The target is an SRPBCC family protein from Arthrobacter.

Target sequence: MPWFRSKRNGPSGVPSLFTVRNSRVVPAEPHAVWNLIRPAEKARLLNSDIVQTFSAPAQPEVGGAIECFLAVVDGEEQFSAIVVLEEIENRLAVVRNWGSHDPLSRQEYHLAPSGEGTELTLISFFSHGPDAPVSLEKHQAGHHAWNEEYLTAVERYFTGV

Starting minibinder sequence: MKLLSDEELKKIAEEDPEALSKIIQELIEELKNGPLSEEEWLKYEKQAIIAIYIKMKLEYKKK

Structure prediction before any mutation:
């Protein structure tokens, strides 16, 4: 191949998509889990750092097409947003994350009946390329940790308070 | 709908918060009522989110 020069001249800077998956059975029926996780206004129940939420259009019990969150962590404001790409009530939400990080990231929330409870599965899609500031393994571990914290918060909501 | 700069949005938010809320509503209606090209959709989505951020930040600071 006449114009390849080295491994470094390949498709550098082109990210690949990866996934991580976390699951947990929580002791609440799918409808109850859905009403906790879907509307932006409920996010304060899962994360006490959130001080303000906004749904566009304003549909507080159902949630909007765009949902935004303002959190304060150690005196620093953190803003994030999700864009709802697809949802099936009590079964599936697919959202695109708008935050300070990967604008191509996507999160899926899958709910399935499991005995008297719900198997809640989070599937995170994210990009990672050769120019990333951390290894793929560290990037994956971060997504796994976030998903586990989220699942723990949902579980605690139904079991402990 | 004409896209505005971040500075224009901040000025509107400070001088006429109801106008900012109307801009957000119009952007949401454009996003819902499609069809938009993927490029247009991304631009309107970005402006909607930035406008919402500015609105939320100003409302939080008033508390």
């Amino acid at each position: 191949m006449p114009w390849f020069r080295s491994k470094r001249n390949g498709p550098s800077g082109v990210p690949s998509l990866f996934t991580v998956r976390n699951s947990r059975v929580v002791p609440a029926e799918p409808h109850a889990v859905w009403n906790l996780i879907r509307p932006a206004e409920k996010a304060r129940l899962l994360n006490s750092d959130i001080v303000q939420t906004f749904s566009a259009p304003a549909q507080p019990e159902v949630g909007g097409a765009i949902e935004c969150f303002l959190a304060v962590v150690d005196g620093e404001e953190q803003f994030s947003a999700i864009v709802v790409l697809e949802e099936i009530e009590n079964r599936l939400a697919v959202v695109r994350n708008w935050g300070s990080h990967d604008p191509l990231s996507r999160q899926e929330y899958h709910l399935a009946p499991s005995g008297e409870g719900t198997e809640l599965t989070l599937i995170s899609f994210f990009s990672h390329g050769p120019d990333a500031p951390v290894s793929l393994e560290k990037h994956q571990a971060g997504h796994h940790a976030w998903n586990e914290e989220y699942l723990t918060a949902v579980e605690r909501y139904f079991t402990g308070v | 709908m004409k896209l505005l700069s971040d500075e224009e949005l901040k000025k509107i938010a400070e001088e006429d918060p109801e106008a900012l809320s109307k801009i957000i509503q119009e952007l949401i209606e454009e996003l819902k009522n499609g069809p938009l090209s993927e490029e247009e959709w991304l631009k309107y989505e970005k402006q909607a989110i930035i406008a919402i951020y500015i609105k939320m930040k100003l409302e939080y600071k008033k508390k």

Nothing here rests on measurement: every structure and every effect on binding is a prediction.

What happens when the binder has tryptophan in place of Ile24 and alanine in place of Lys57? The mutant is predicted to bind far more weakly. In the starting design, Ile24 on helix 2 only grazes the target's Phe54, and Lys57 on helix 3 its Glu77. The mutant has no reliable pose. Tryptophan may be too bulky, but such light contacts explain little.

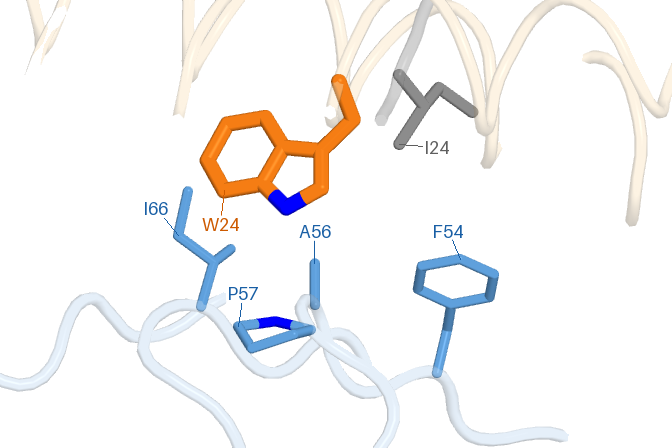
Tryptophan in place of Ile24, overlaid on the earlier pose near target Phe54 and Ile66, with the old side chain gray, the new one orange and target residues blue. These views use one predicted model apiece and draw its polar contacts as dashes; only those that persist from model to model count as bonds in the text.

How does the binder fare with proline in place of Lys55 and histidine in place of Met56, both on helix 3? Predicted affinity decreases sharply. Lys55 normally rests against the target's Phe54, while Met56 nestles among its Gln52, Thr53, Phe54, Cys68 and Phe69. No convincing complex emerges, perhaps because proline disrupts the helix and histidine is too polar and rigid to replace methionine.

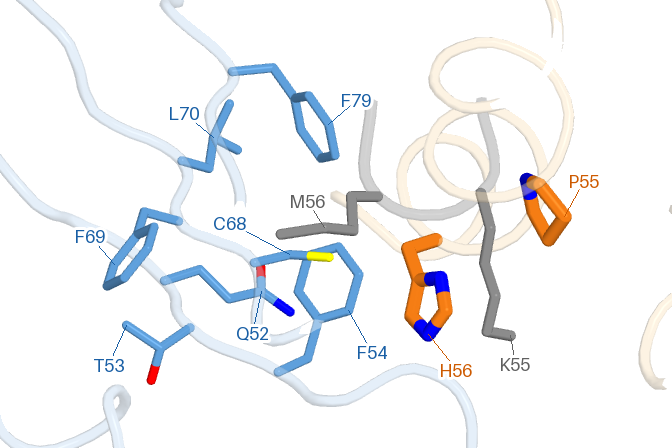
Proline in place of Lys55 and histidine in place of Met56, near target Gln52, Phe54 and Cys68.

What about aspartate in place of Glu45 and arginine in place of Lys57, on the same helix? The pair is expected to hurt. Glu45 packs against the target's Val83 and Trp98, hydrogen-bonds to Trp98 and forms a salt bridge with Arg96. Aspartate, one carbon shorter, merely brushes Trp98, and the binder shifts. Arg57 gains a salt bridge to target Glu77, which apparently does not compensate.

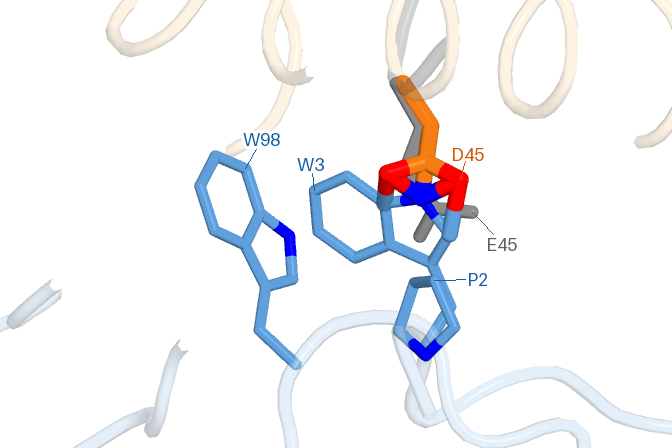
Aspartate in place of Glu45 near target Trp98, with the old binder overlaid on the new pose.

How does the calculation treat lysine in place of Glu45 with asparagine in place of Met56? It strongly disfavors the mutant and finds no dependable pose. Lysine would bring a positive charge toward the target's Arg96, and asparagine would offer its Phe54 and Cys68 a short polar group where a long nonpolar chain had been. Either could be responsible.

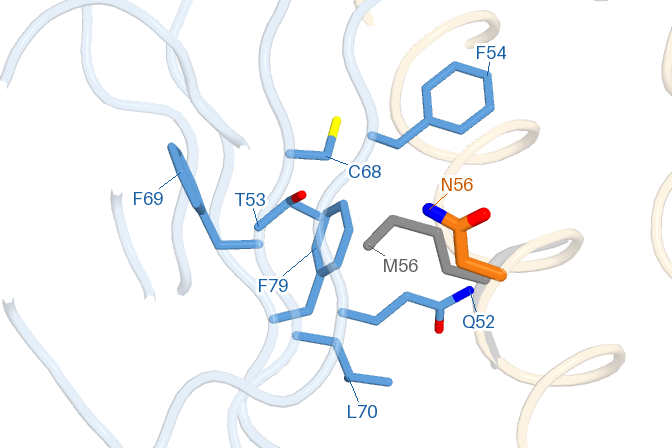
Asparagine in place of Met56, overlaid on the earlier pose near target Phe54, Cys68 and Phe69.

And if asparagine in place of Met56 comes with lysine in place of Ile24? This is predicted to weaken binding greatly, with the pose again uncertain. Glu45 is intact this time, which turns suspicion toward the loss of methionine. Yet both mutations remove nonpolar side chains near the target's Phe54, so neither is isolated.

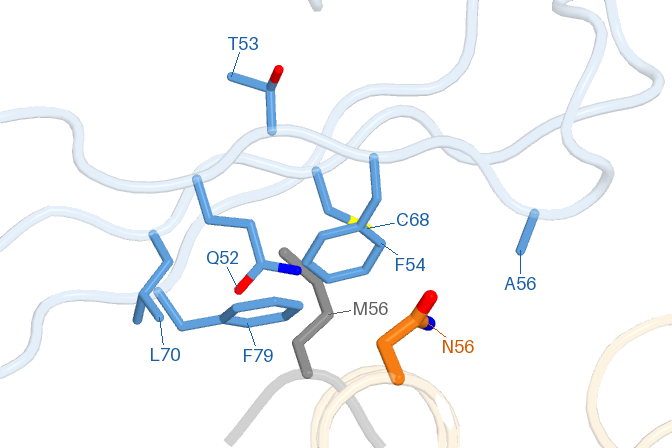
Asparagine in place of Met56, near target Gln52, Phe54 and Cys68.

What follows from tryptophan in place of Ile52 and isoleucine in place of Tyr53? The calculation strongly disfavors them. In the middle of helix 3, Ile52 fits against the target's Phe54 and Cys68, and Tyr53 against its Phe79. The mutant cannot be placed reliably. A large indole may crowd the first site, while isoleucine gives up aromatic packing at the second.

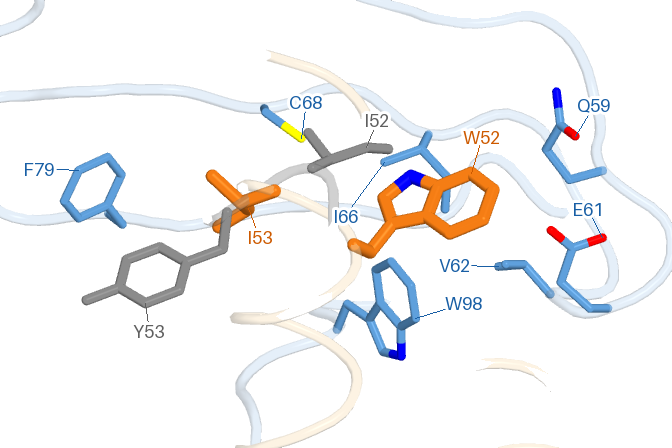
Tryptophan in place of Ile52 and isoleucine in place of Tyr53, with target Ile66, Cys68 and Phe79.

What is the effect of asparagine in place of Met56 alongside tyrosine in place of Lys57? Predicted affinity decreases steeply, and no credible pose is found. Lys57 has little contact with the target to lose, and asparagine at 56 has now fared badly with three different partners. The missing methionine packing is the simplest explanation.

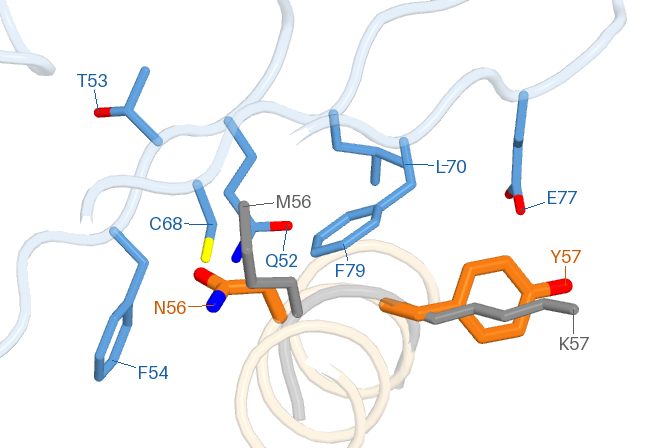
Asparagine in place of Met56 and tyrosine in place of Lys57, overlaid on the earlier pose near target Phe54, Cys68 and Glu77.

What happens on helix 2 with alanine in place of Ile28 and phenylalanine in place of Lys32? The pair is predicted to strengthen binding, and this mutant becomes the working design. Lys32 only skims the target's Pro57, whereas phenylalanine spreads over its Gly63, Gly64, Ala65, Ile66 and Val83. Ala28 keeps the contact with target Ala56 but gives up Ile66, and the binder's Ile24 settles against target Phe54. The ring probably helps by covering nonpolar surface, and alanine may make room for it, though their contributions cannot be separated.

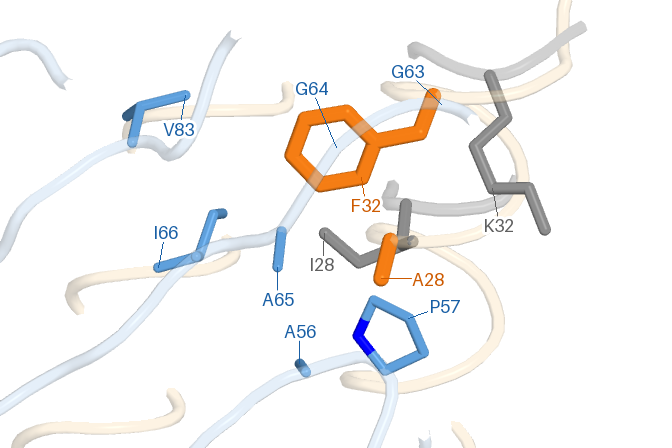
Alanine in place of Ile28 and phenylalanine in place of Lys32, with target Ala56, Gly64, Ile66 and Val83.

How does this working design respond to leucine in place of Ala48 and valine in place of Glu59, on helix 3? The mutations are expected to hurt badly. Leucine presses on the target's Ile66, which alanine hardly reaches, but the binder's Phe32 loses target Val83. Valine still touches target Gln52 but cannot make glutamate's hydrogen bond. Crowding near Phe32 or the lost bond may outweigh the added packing.

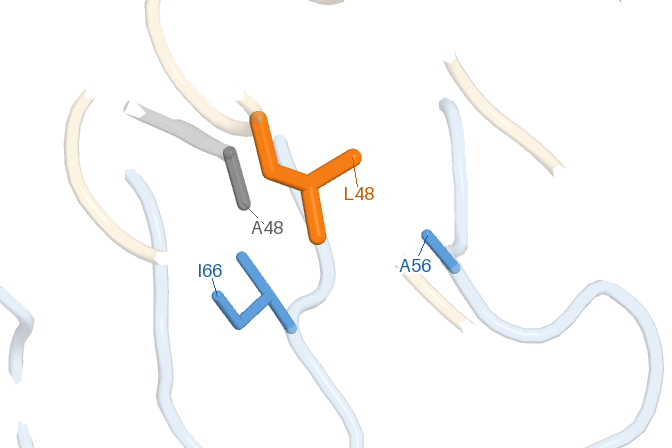
Leucine in place of Ala48, near target Ala56 and Ile66.

What if tryptophan in place of Ile52 is paired with phenylalanine in place of Tyr53? Predicted affinity decreases sharply, leaving no trustworthy pose. Phenylalanine retains a ring that could meet the target's Phe79, so the likelier problem is tryptophan's bulk against its Phe54 and Cys68.

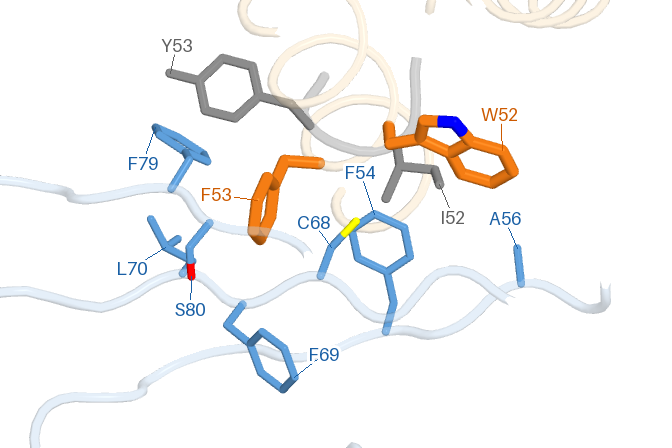
Tryptophan in place of Ile52 and phenylalanine in place of Tyr53, near target Phe54, Cys68 and Phe79.

What comes of glutamate in place of Gln25, on helix 2, and arginine in place of Trp41, on helix 3? The calculation favors this mutant, which becomes the working design. Gln25 lightly touches the target's Ala56, Pro57 and Ala58, while glutamate makes no lasting contact. Trp41 by now lies against target Arg96, which arginine scarcely meets. The contacts do not explain the gain.

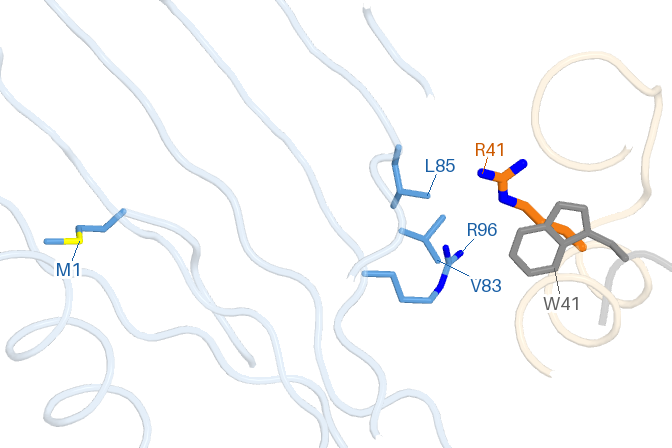
Arginine in place of Trp41, near target Val83, Leu85 and Arg96.

How do alanine in place of Glu45 and tyrosine in place of Met56 compare with the working design? They are predicted to weaken binding severely, and the pose becomes uncertain. Alanine cannot supply the polar bonds to the target's Arg96 and Trp98. Tyrosine, though largely nonpolar, may be too broad and stiff for the space by its Phe54 and Cys68.

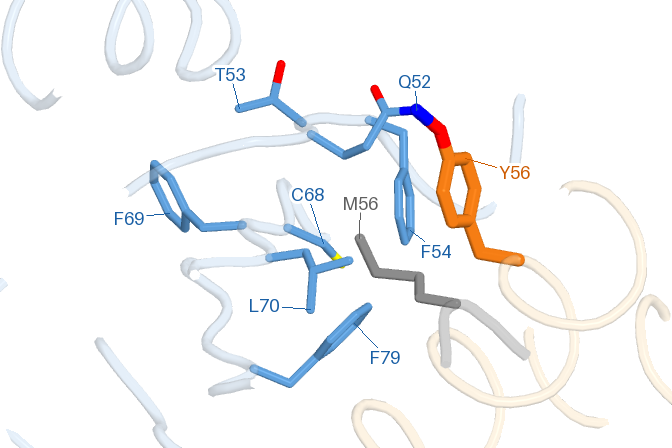
Tyrosine in place of Met56, near target Gln52, Phe54 and Cys68.

What about aspartate in place of both Ile49 and Glu59, on helix 3? Predicted affinity decreases greatly. Ile49 covers the target's Phe79, Ala81, Trp98 and Ser100; aspartate trades that packing for a hydrogen bond to Trp98. Asp59 barely reaches target Gln52. The binder shifts, and its Glu45 loses the bonds to target Arg96 and Trp98. A charge probably suits the mostly nonpolar patch under position 49 poorly.

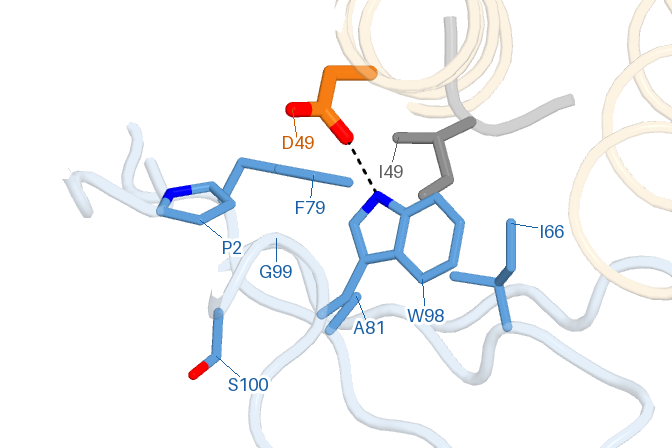
Aspartate in place of Ile49, near target Phe79, Ala81 and Trp98.

And leucine in place of Ile49, again with aspartate in place of Glu59? This too is strongly disfavored by the calculation. Leucine meets the target's Ile66 and Trp98 but leaves Phe79, Ala81 and Ser100, and the binder's Glu45 and Lys46 lose their hold on Trp98. Shape may therefore matter as well as nonpolar character, although Asp59 again lacks the hydrogen bond to target Gln52 and could account for much of both results.

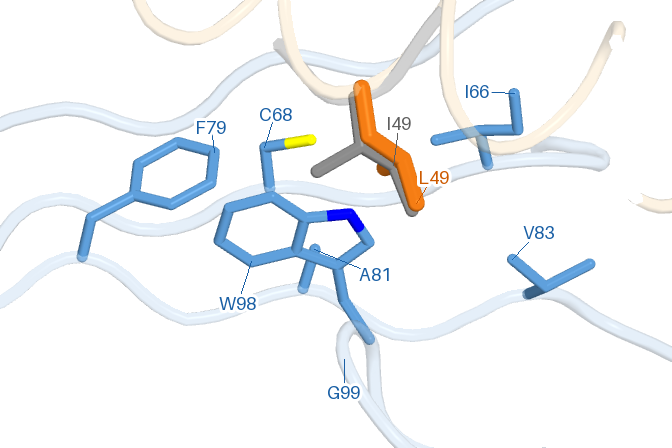
Leucine in place of Ile49, near target Ile66, Phe79 and Trp98.

What do isoleucine in place of Phe32 and lysine in place of Tyr60 do? They are predicted to weaken binding. Ile32 keeps only the target's Pro57, leaving the surface around Ile66 and Val83. Near the end of helix 3, Tyr60 lies across target Val51, Leu70, Val72 and Glu77, whereas lysine offers just a salt bridge to Glu77. The binder's Glu45 also loses its hydrogen bond. A new charge pair seems a poor exchange for the packing of two rings.

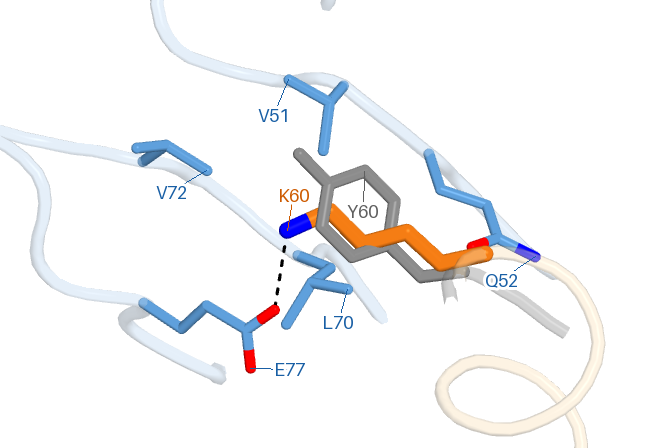
Lysine in place of Tyr60, near target Val51, Leu70, Val72 and Glu77.

How does the binder fare with serine in place of Phe32 and tryptophan in place of Ile52? The combination is expected to hurt greatly, and it yields no reliable pose. Serine is too small to cover the target's Ile66 and Val83 as the ring does. Tryptophan at 52 has now accompanied three large losses, consistent with a tight space.

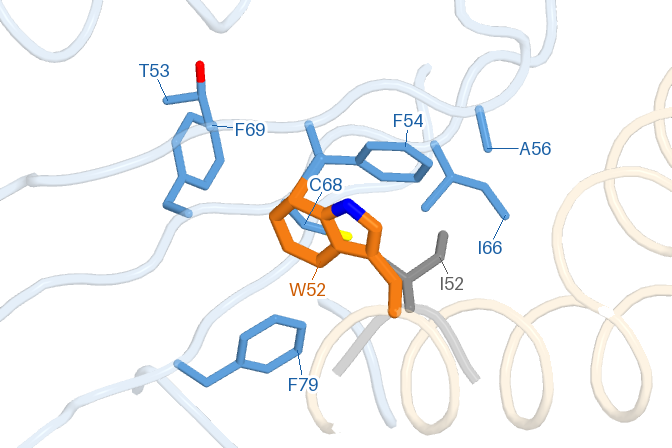
Tryptophan in place of Ile52, near target Phe54, Ile66 and Cys68.

What results from proline in place of Glu45 and histidine in place of Tyr53? Predicted affinity decreases steeply. Histidine still meets the target's Phe79, though not Ser100 as tyrosine does in the working design. Proline touches target Trp98 but forfeits the hydrogen bond, the Arg96 salt bridge and the Val83 contact. Those losses, perhaps with strain in helix 3, are a plausible cause.

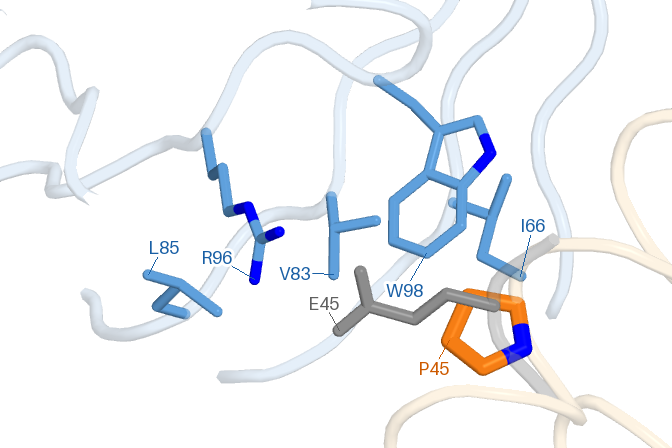
Proline in place of Glu45, near target Val83, Arg96 and Trp98.

What about serine in place of Leu42 and arginine in place of Glu45, early in helix 3? The calculation strongly disfavors the mutant. Leu42 leans on the target's Arg96, while serine makes no stable contact. Arg45 packs against target Trp98 without glutamate's polar bonds, and its positive charge may repel Arg96.

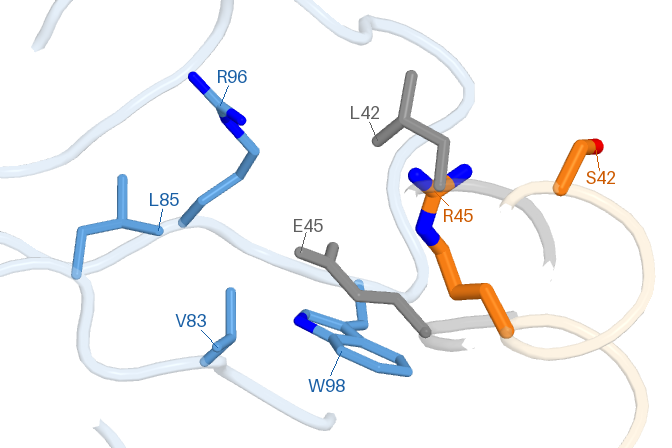
Serine in place of Leu42 and arginine in place of Glu45, near target Arg96 and Trp98.

The best design overall carries Glu25, Ala28, Phe32 and Arg41. It is predicted to bind far more strongly than the starting design, with a confidently modelled interface.

Final sequence: MKLLSDEELKKIAEEDPEALSKIIEELAEELFNGPLSEEERLKYEKQAIIAIYIKMKLEYKKK

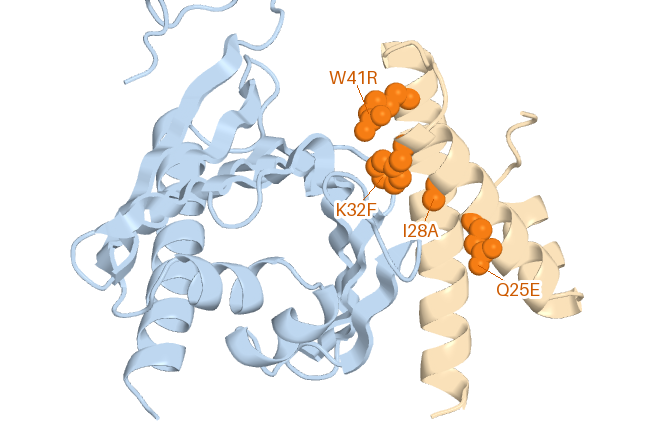
The final complex, with the target pale blue, the binder pale orange and side chains that differ from the start as orange spheres.

For this target, the predictions favor a binder that lays closely fitting nonpolar side chains across its strands. Helix 3 carries most of the interface: flexible Met56 and compact Ile52 against the target's Phe54 and Cys68, branched Ile49 over its Phe79, Ala81 and Trp98, and aromatic Tyr53 and Tyr60 on its Phe79 and its Val51, Leu70 and Val72, respectively. On helix 2, a ring at 32, with a small neighbor at 28, extends the coverage to target Ile66 and Val83. Glutamate offers the charge and reach to bond with target Arg96 and Trp98 from position 45, and with target Gln52 from position 59.

The predictions argue against shortening either glutamate, reversing the charge at 45, replacing Met56 with polar or aromatic residues, adding bulk at 52, putting a charge at 49, giving up the rings at 32 and 60, or placing proline within helix 3. Because the mutations all come in pairs, these preferences are inferences, firmest at positions 45, 52 and 56, where different pairings agree.